Researcher: The target is an anti-sigma factor antagonist from Cyanobacteriota: MQLALKSPKITVIRPHGCLNAANALEFERDLTTALAQDDTSILQVDLAAVESLDSAALMALVSTLKLAGKLGRSLRLCSVSPALRIIFELTQLDEVFEILESEATATA

The starting design is a nanobody: QLQLVESGGGLVQAGGSMRLSCAASGTGGISIMGWHRQAPGKQRELVAKIVVEKITYDDSVKGRFTISRDNTKNTVYLQMNSLKVEDTAVYYCAAKTFFNYGDLYWGQGTQVTVSS

Backbone model:
Amino acid sequence: MQLALKSPKITVIRPHGCLNAANALEFERDLTTALAQDDTSILQVDLAAVESLDSAALMALVSTLKLAGKLGRSLRLCSVSPALRIIFELTQLDEVFEILESEATATA
Amino acid sequence: QLQLVESGGGLVQAGGSMRLSCAASGTGGISIMGWHRQAPGKQRELVAKIVVEKITYDDSVKGRFTISRDNTKNTVYLQMNSLKVEDTAVYYCAAKTFFNYGDLYWGQGTQVTVSS
């Protein structure tokens, strides 16, 4: 038995507005910083306040997913609006990201 | 624009093996590459795809077919083992970029014929 058991920790990030090339680097930095926190096991990105995503923002999410895999951590999305769901479906990234459809989300 | 060039099809006996290749050329980062097939009188159906790093297979080919990608050449491969007569079809390479929300790009197709 380990001297200290580490419970899984969920870190929640809530971006807002239109995520595009003008802010995608900052968005990626925020995601990767949250993912890299010492006790983060799961990064949950709450998209409830996001109005739009373009390809630069999608690539930021993809880059963060790849990093999560390298760190042995997980990335998941929640509160994906119908408009954003279409974008994930058209890119087939809905098959790649874990997207929560229920209200069973962890509290930050 | 994205252009896809398939190679590797032909005639093979049941139980045999065959490898298809598809090289992509053009601009843009490729997010999706995969293979579909269309048997005579049937709809075109997914065989295997890679989305980012996630691989998906149709149930009928699991354990027999292996998809892989060489990112340095923008090339996707389909290794087909333990071939069955029902695998006979035209095999199409398909691809999409992150910057195109429209339809998949398609190759011209390559015939695979499995004889008993």
């Amino acid at each position: 038995m380990q001297l200290a058991l580490k419970s899984p920790k969920i870190t929640v990030i809530r971006p807002h507005g239109c995520l595009n090339a003008a802010n995608a680097l900052e968005f990626e930095r925020d995601l990767t910083t949250a993912l890299a926190q010492d006790d983060t096991s799961i990064l949950q990105v709450d998209l409830a306040a996001v109005e739009s995503l373009d390809s630069a923002a999608l690539m930021a999410l993809v880059s963060t997913l790849k990093l999560a895999g390298k760190l042995g951590r997980s990335l998941r999305l929640c509160s994906v609006s119908p408009a954003l769901r279409i974008i994930f479906e058209l890119t087939q990234l809905d098959e790649v990201f874990e997207i929560l459809e229920s209200e069973a989300t962890a509290t930050a | 624009q994205l252009q896809l060039v398939e190679s590797g099809g032909g005639l093979v006996q049941a139980g045999g093996s065959m490898r298809l290749s598809c090289a992509a050329s053009g601009t843009g980062g490729i997010s999706i590459m995969g293979w579909h097939r269309q048997a005579p009188g049937k709809q075109r159906e997914l065989v295997a795809k890679i989305v980012v790093e996630k691989i998906t297979y149709d149930d009928s080919v699991k354990g027999r077919f292996t998809i892989s990608r060489d990112n340095t050449k923008n090339t996707v491969y389909l290794q087909m083992n333990s071939l069955k007569v029902e695998d006979t079809a035209v095999y199409y390479c398909a691809a999409k970029t992150f910057f195109n929300y429209g339809d998949l790009y398609w190759g011209q197709g390559t015939q695979v014929t499995v004889s008993s």

How does it sit on the target?

Modeller: Nothing here is measured in a lab; structures and outcomes alike are computed predictions. Numbering is sequential along each chain.

In the binder's CDR1, Ile32 rests against target Gln92, a loop residue in a mostly helical site. In CDR2, Lys49 hydrogen-bonds to target Gln92 and forms a salt bridge with Glu95, whose backbone bonds to binder Lys54. Binder Val51 and Val52 together cover target Val62, Gln92 and Val96. In CDR3, Lys96 hydrogen-bonds to target Leu90's backbone, while Phe98, Phe99 and Tyr101 spread over target Ser55, Met59, Val62, Thr91 and Leu93.

Researcher: Taking that as the working design, which should bind more tightly, it or the p.Val51His variant?

Modeller: The working design, by prediction. Its CDR2 valine nestles against target Gln92 and Val96, whereas histidine yields no reliable pose. A larger, polar ring may fit poorly there.

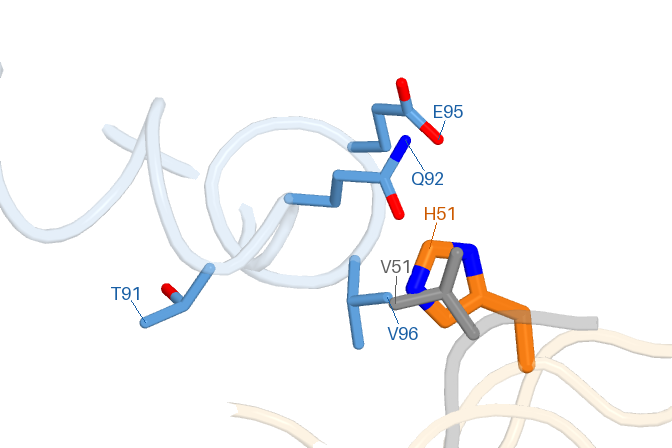
The p.Val51His substitution, with the old side chain gray, the new one orange, and target Thr91, Gln92, Glu95 and Val96 blue. Throughout, dashed lines are the polar contacts of just the one model drawn; some don't hold up in repeat predictions, and the text doesn't count them.

Researcher: Does p.Leu104Trp improve on the working design?

Modeller: Yes, predicted binding improves, and the substitution is kept. The CDR3 leucine has no consistent target contact, and tryptophan only grazes target Gln92, so contacts hardly explain the gain.

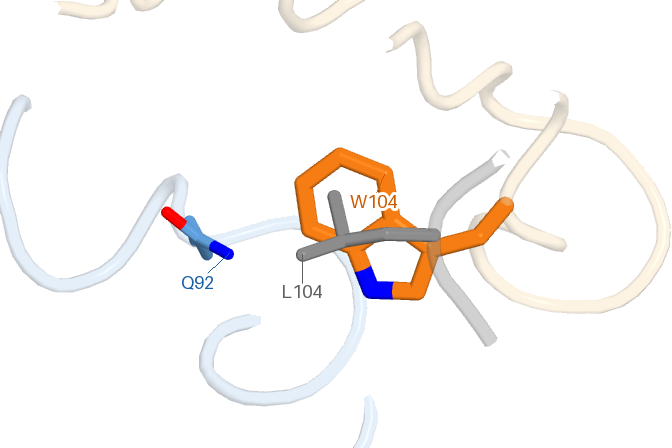
The p.Leu104Trp substitution with target Gln92.

Researcher: Does p.Phe98Leu gain or lose affinity against this new working design?

Modeller: Neither, as modelled, so phenylalanine stays. Its CDR3 ring lies against target Ser55, Leu58, Met59, Val62 and Leu93. Leucine meets target Met59 and Thr91 and hydrogen-bonds to Ser55 through its own backbone, which may compensate.

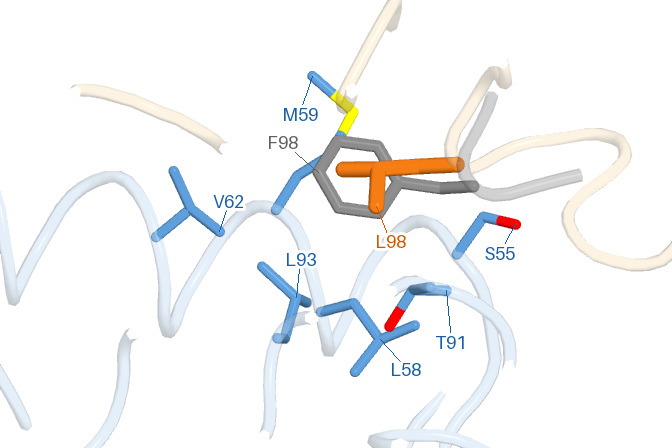
The p.Phe98Leu substitution with target Ser55, Leu58, Met59, Val62, Thr91 and Leu93.

Researcher: Which binds more tightly, p.Lys49Ala or the working design?

Modeller: The working design, by a wide predicted margin. Alanine cannot make this CDR2 lysine's hydrogen bond to target Gln92 or its salt bridge to Glu95, a likely reason the variant has no dependable placement.

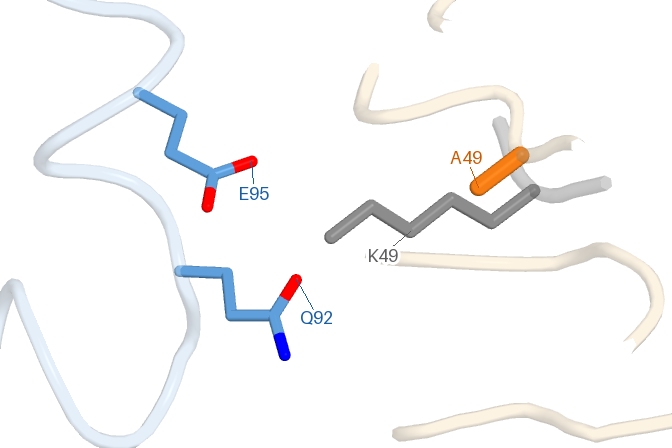
The p.Lys49Ala substitution with target Gln92 and Glu95.

Researcher: Is binding improved by p.Val52Leu?

Modeller: No, predicted binding declines. The CDR2 valine contacts target Val62, Lys66 and Val96. With the longer leucine the pose is uncertain, leaving the cause unclear.

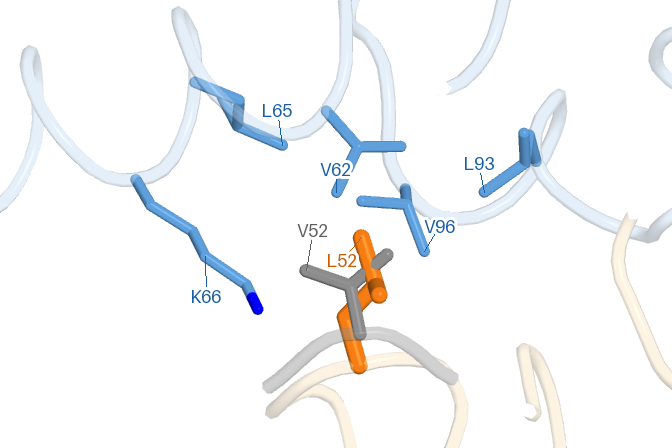
The p.Val52Leu substitution with target Val62, Leu65, Lys66, Leu93 and Val96.

Researcher: Does p.Tyr101Thr gain or lose affinity?

Modeller: It is predicted to lose affinity. The CDR3 tyrosine leans on target Ile87 and Leu90, while the threonine variant cannot be placed with confidence. Threonine may be too short to cover those hydrophobic residues.

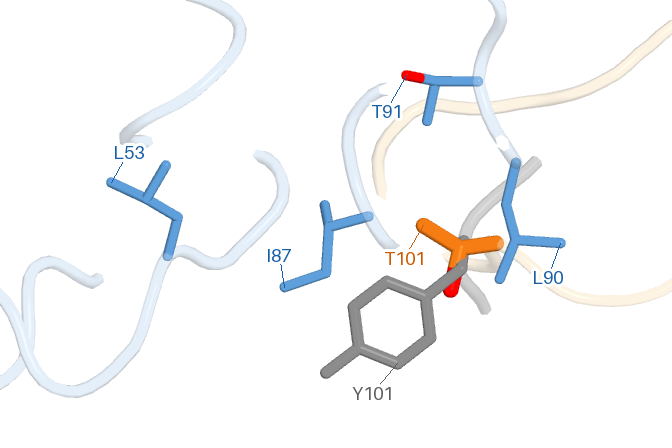
The p.Tyr101Thr substitution with target Leu53, Ile87, Leu90 and Thr91.

Researcher: Between p.Lys49Asn and the working design, which binds more tightly?

Modeller: The working design is expected to. Asparagine gives no trustworthy pose. It can hydrogen-bond, but is uncharged and probably too short to replace lysine's links to target Gln92 and Glu95.

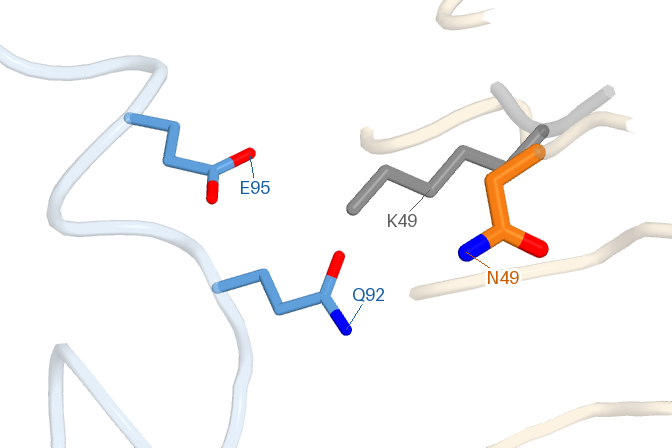
The p.Lys49Asn substitution with target Gln92 and Glu95.

Researcher: Does p.Glu53Gly improve binding?

Modeller: No, computed binding declines. The CDR2 glutamate only brushes target Lys66, yet glycine leaves the pose unresolved. Lost charge attraction or a looser loop could be responsible.

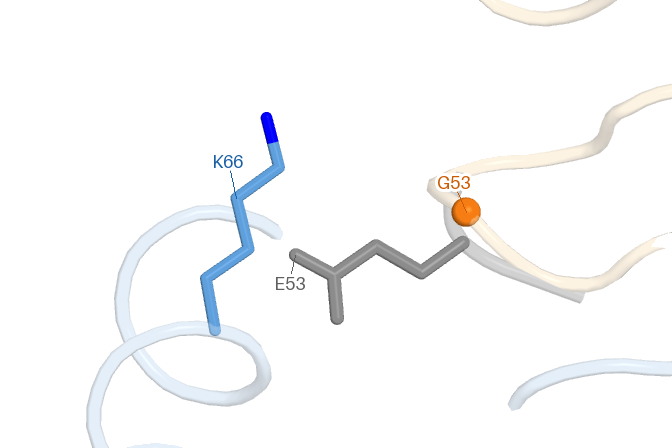
The p.Glu53Gly substitution with target Lys66.

Researcher: Does affinity rise or fall with p.Gly102Tyr?

Modeller: Predicted affinity rises greatly, and this becomes the working design. The CDR3 glycine skims target Leu90 and Thr91, whereas tyrosine settles against Leu90. Elsewhere, binder Glu53 now rests on target Lys66, and binder Phe98 loses target Leu93. Added packing or a less flexible backbone could explain the gain.

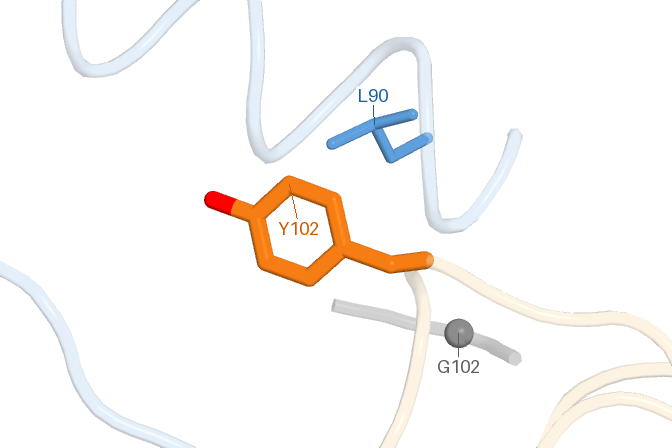
The p.Gly102Tyr substitution with target Leu90, the old binder overlaid on the new pose.

Researcher: Which binds more tightly, that design or p.Tyr102Ile?

Modeller: Neither; they are modelled as equivalent, and tyrosine stays. Isoleucine scarcely reaches target Leu90, suggesting that the ring's packing there is dispensable.

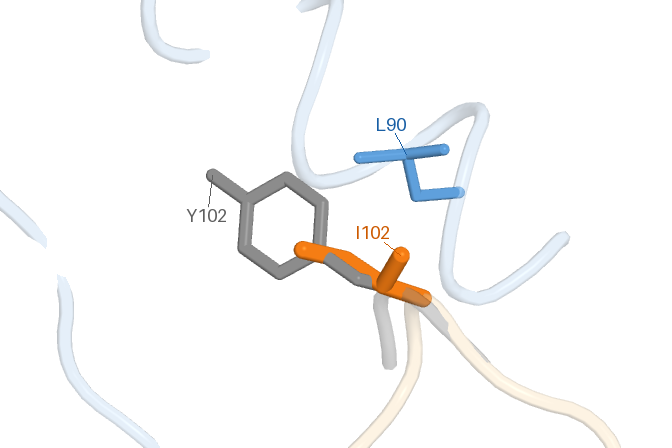
The p.Tyr102Ile substitution with target Leu90.

Researcher: Is binding better with p.Gly29Ala?

Modeller: No, predicted binding is on a par, so glycine remains. This CDR1 position goes from no stable contact to resting on target Met59, and binder Phe98 gains a backbone hydrogen bond to target Ser55. The added contacts bring no evident benefit.

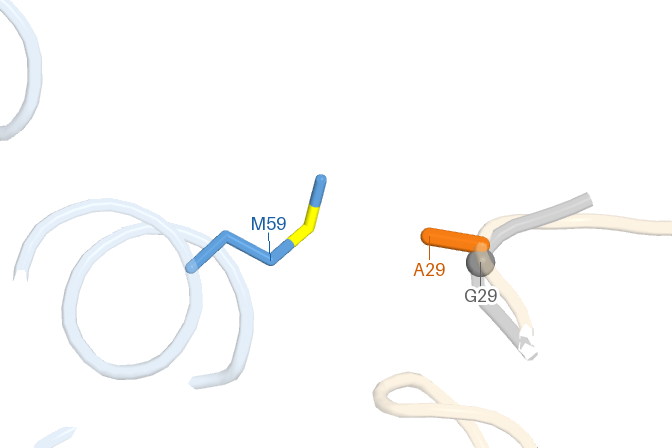
The p.Gly29Ala substitution with target Met59.

Researcher: Does p.Lys49Arg gain or lose affinity?

Modeller: It loses a great deal of predicted affinity. Arginine keeps both the hydrogen bond to target Gln92 and the salt bridge with Glu95, so the contacts do not explain it. Perhaps its broader charged group fits less well than lysine's compact tip.

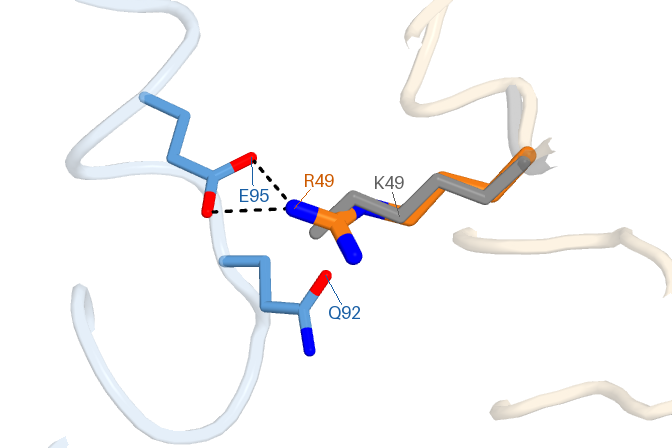
The p.Lys49Arg substitution with target Gln92 and Glu95.

Researcher: Compare p.Phe99Glu with the working design: which binds more tightly?

Modeller: Neither, by prediction, and phenylalanine is retained. Its CDR3 ring sits against target Ser55, while glutamate lightly touches Ser55 and Met59. Tolerance of such different chemistry suggests the ring contributes little.

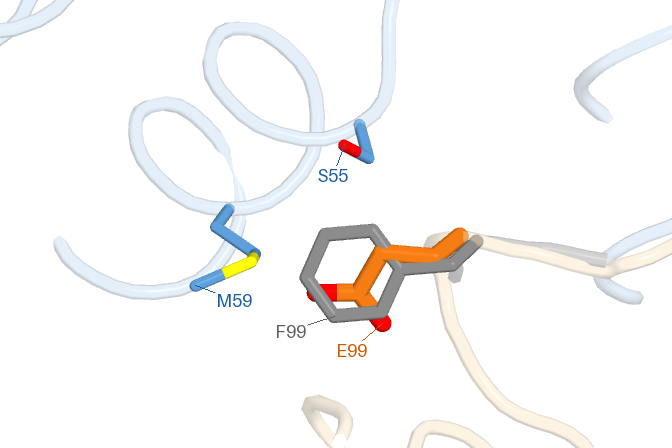
The p.Phe99Glu substitution with target Ser55 and Met59.

Researcher: Does p.Ser31Leu improve binding?

Modeller: Yes, modelled binding improves, and the substitution is carried forward. The CDR1 serine has no lasting contact, but leucine reaches target Thr91 and Leu93, plausibly burying nonpolar surface. Binder Phe98 also gains a backbone hydrogen bond to target Ser55.

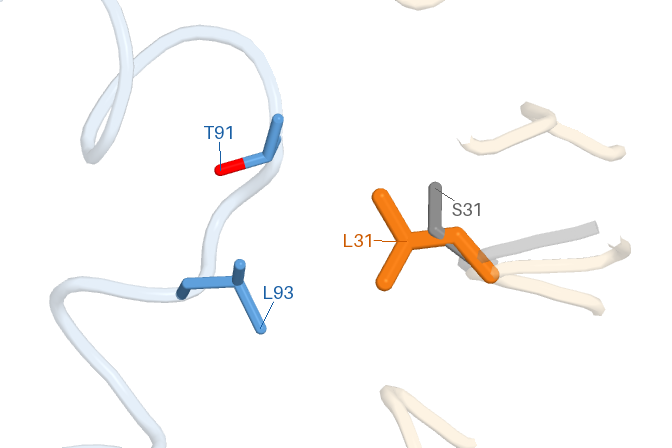
The p.Ser31Leu substitution with target Thr91 and Leu93.

Researcher: Against that working design, does p.Tyr102Ala gain or lose affinity?

Modeller: Neither is predicted, so tyrosine stays. Alanine gives up the packing on target Leu90 and makes no consistent contact. At least with binder Leu31 present, this suggests the position's benefit comes from replacing glycine, whose backbone is unusually flexible.

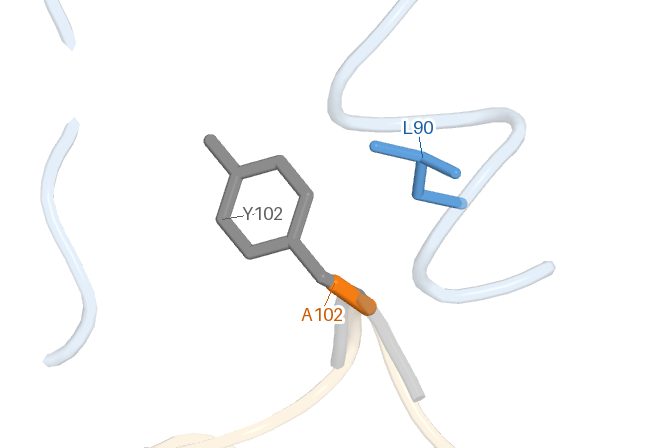
The p.Tyr102Ala substitution with target Leu90.

Researcher: With binder Leu31 in place, which binds more tightly, p.Phe99Glu or the working design?

Modeller: Again they are computed to be equivalent, and phenylalanine stays. Here it covers target Ser55 and Met59, while glutamate just grazes Ser55. Binder Phe98 loses its backbone hydrogen bond to that serine, at no apparent cost.

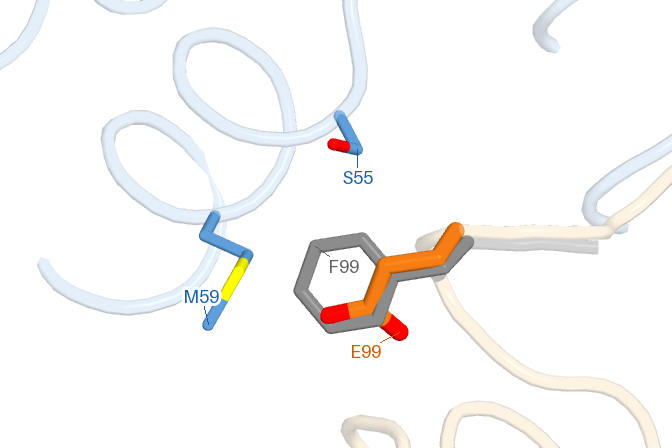
The p.Phe99Glu substitution with target Ser55 and Met59.

Researcher: Does p.Tyr102Leu improve binding?

Modeller: No, expected binding is level, and the working design stands. Leucine only brushes target Leu90 where tyrosine presses against it, again consistent with the backbone mattering more than the ring.

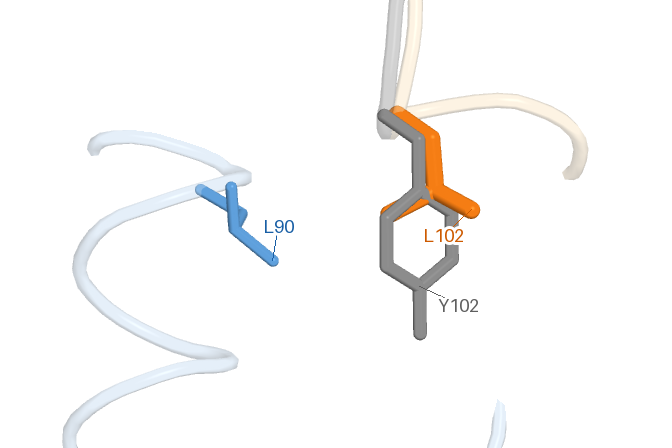
The p.Tyr102Leu substitution with target Leu90.

Researcher: On the present working design, does p.Val52Leu gain or lose affinity?

Modeller: Neither, in the prediction, so valine remains. It contacts target Val62, and leucine meets both Val62 and Leu93. The same substitution ranks lower on the earlier design, so its effect seems to depend on the rest of the binder.

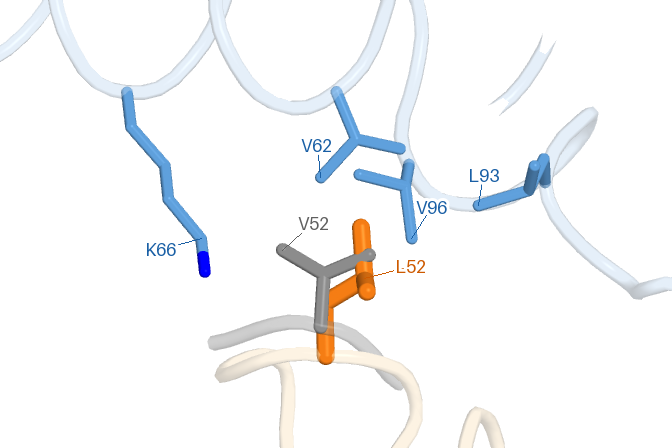
The p.Val52Leu substitution with target Val62, Lys66, Leu93 and Val96.

Researcher: Which design ranks highest overall?

Modeller: The p.Ser31Leu/p.Gly102Tyr/p.Leu104Trp variant, which has a confidently modelled interface and is predicted to bind far better than the start: QLQLVESGGGLVQAGGSMRLSCAASGTGGILIMGWHRQAPGKQRELVAKIVVEKITYDDSVKGRFTISRDNTKNTVYLQMNSLKVEDTAVYYCAAKTFFNYYDWYWGQGTQVTVSS

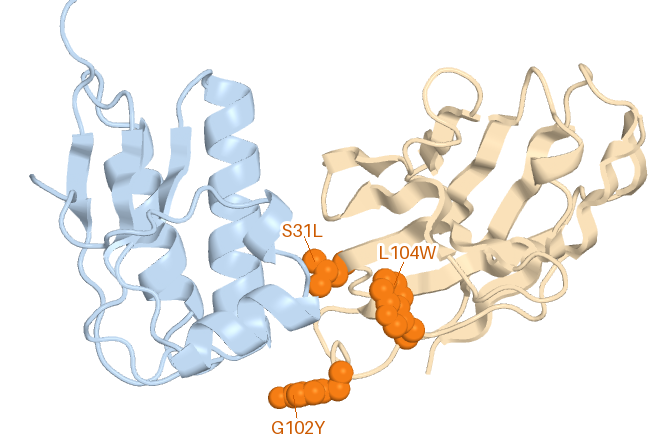
The whole final complex, with the target pale blue, the binder pale orange, and side chains that differ from the start as orange spheres.

Researcher: What does this target want from a binder?

Modeller: The predictions favor lysine at binder position 49, facing target Gln92 and Glu95. Alanine, asparagine and even arginine all fare worse. Nearby, they prefer compact Val51 to histidine, and Glu53, beside target Lys66, to glycine. Valine is the safer choice at binder position 52. Binder Ile32, Lys54 and Lys96 also hold contacts, though no variant probes them.

For the target's hydrophobic surface, they favor binder Leu31 against target Thr91 and Leu93, and aromatic binder Tyr101 against target Leu58, Ile87, Leu90 and Thr91. On the binder, position 98 accepts phenylalanine or leucine, position 99 tolerates glutamate, and position 104 does better with tryptophan than leucine despite little contact. They disfavor shrinking Tyr101 to threonine or leaving glycine at position 102, where aromatic, aliphatic and small side chains perform alike.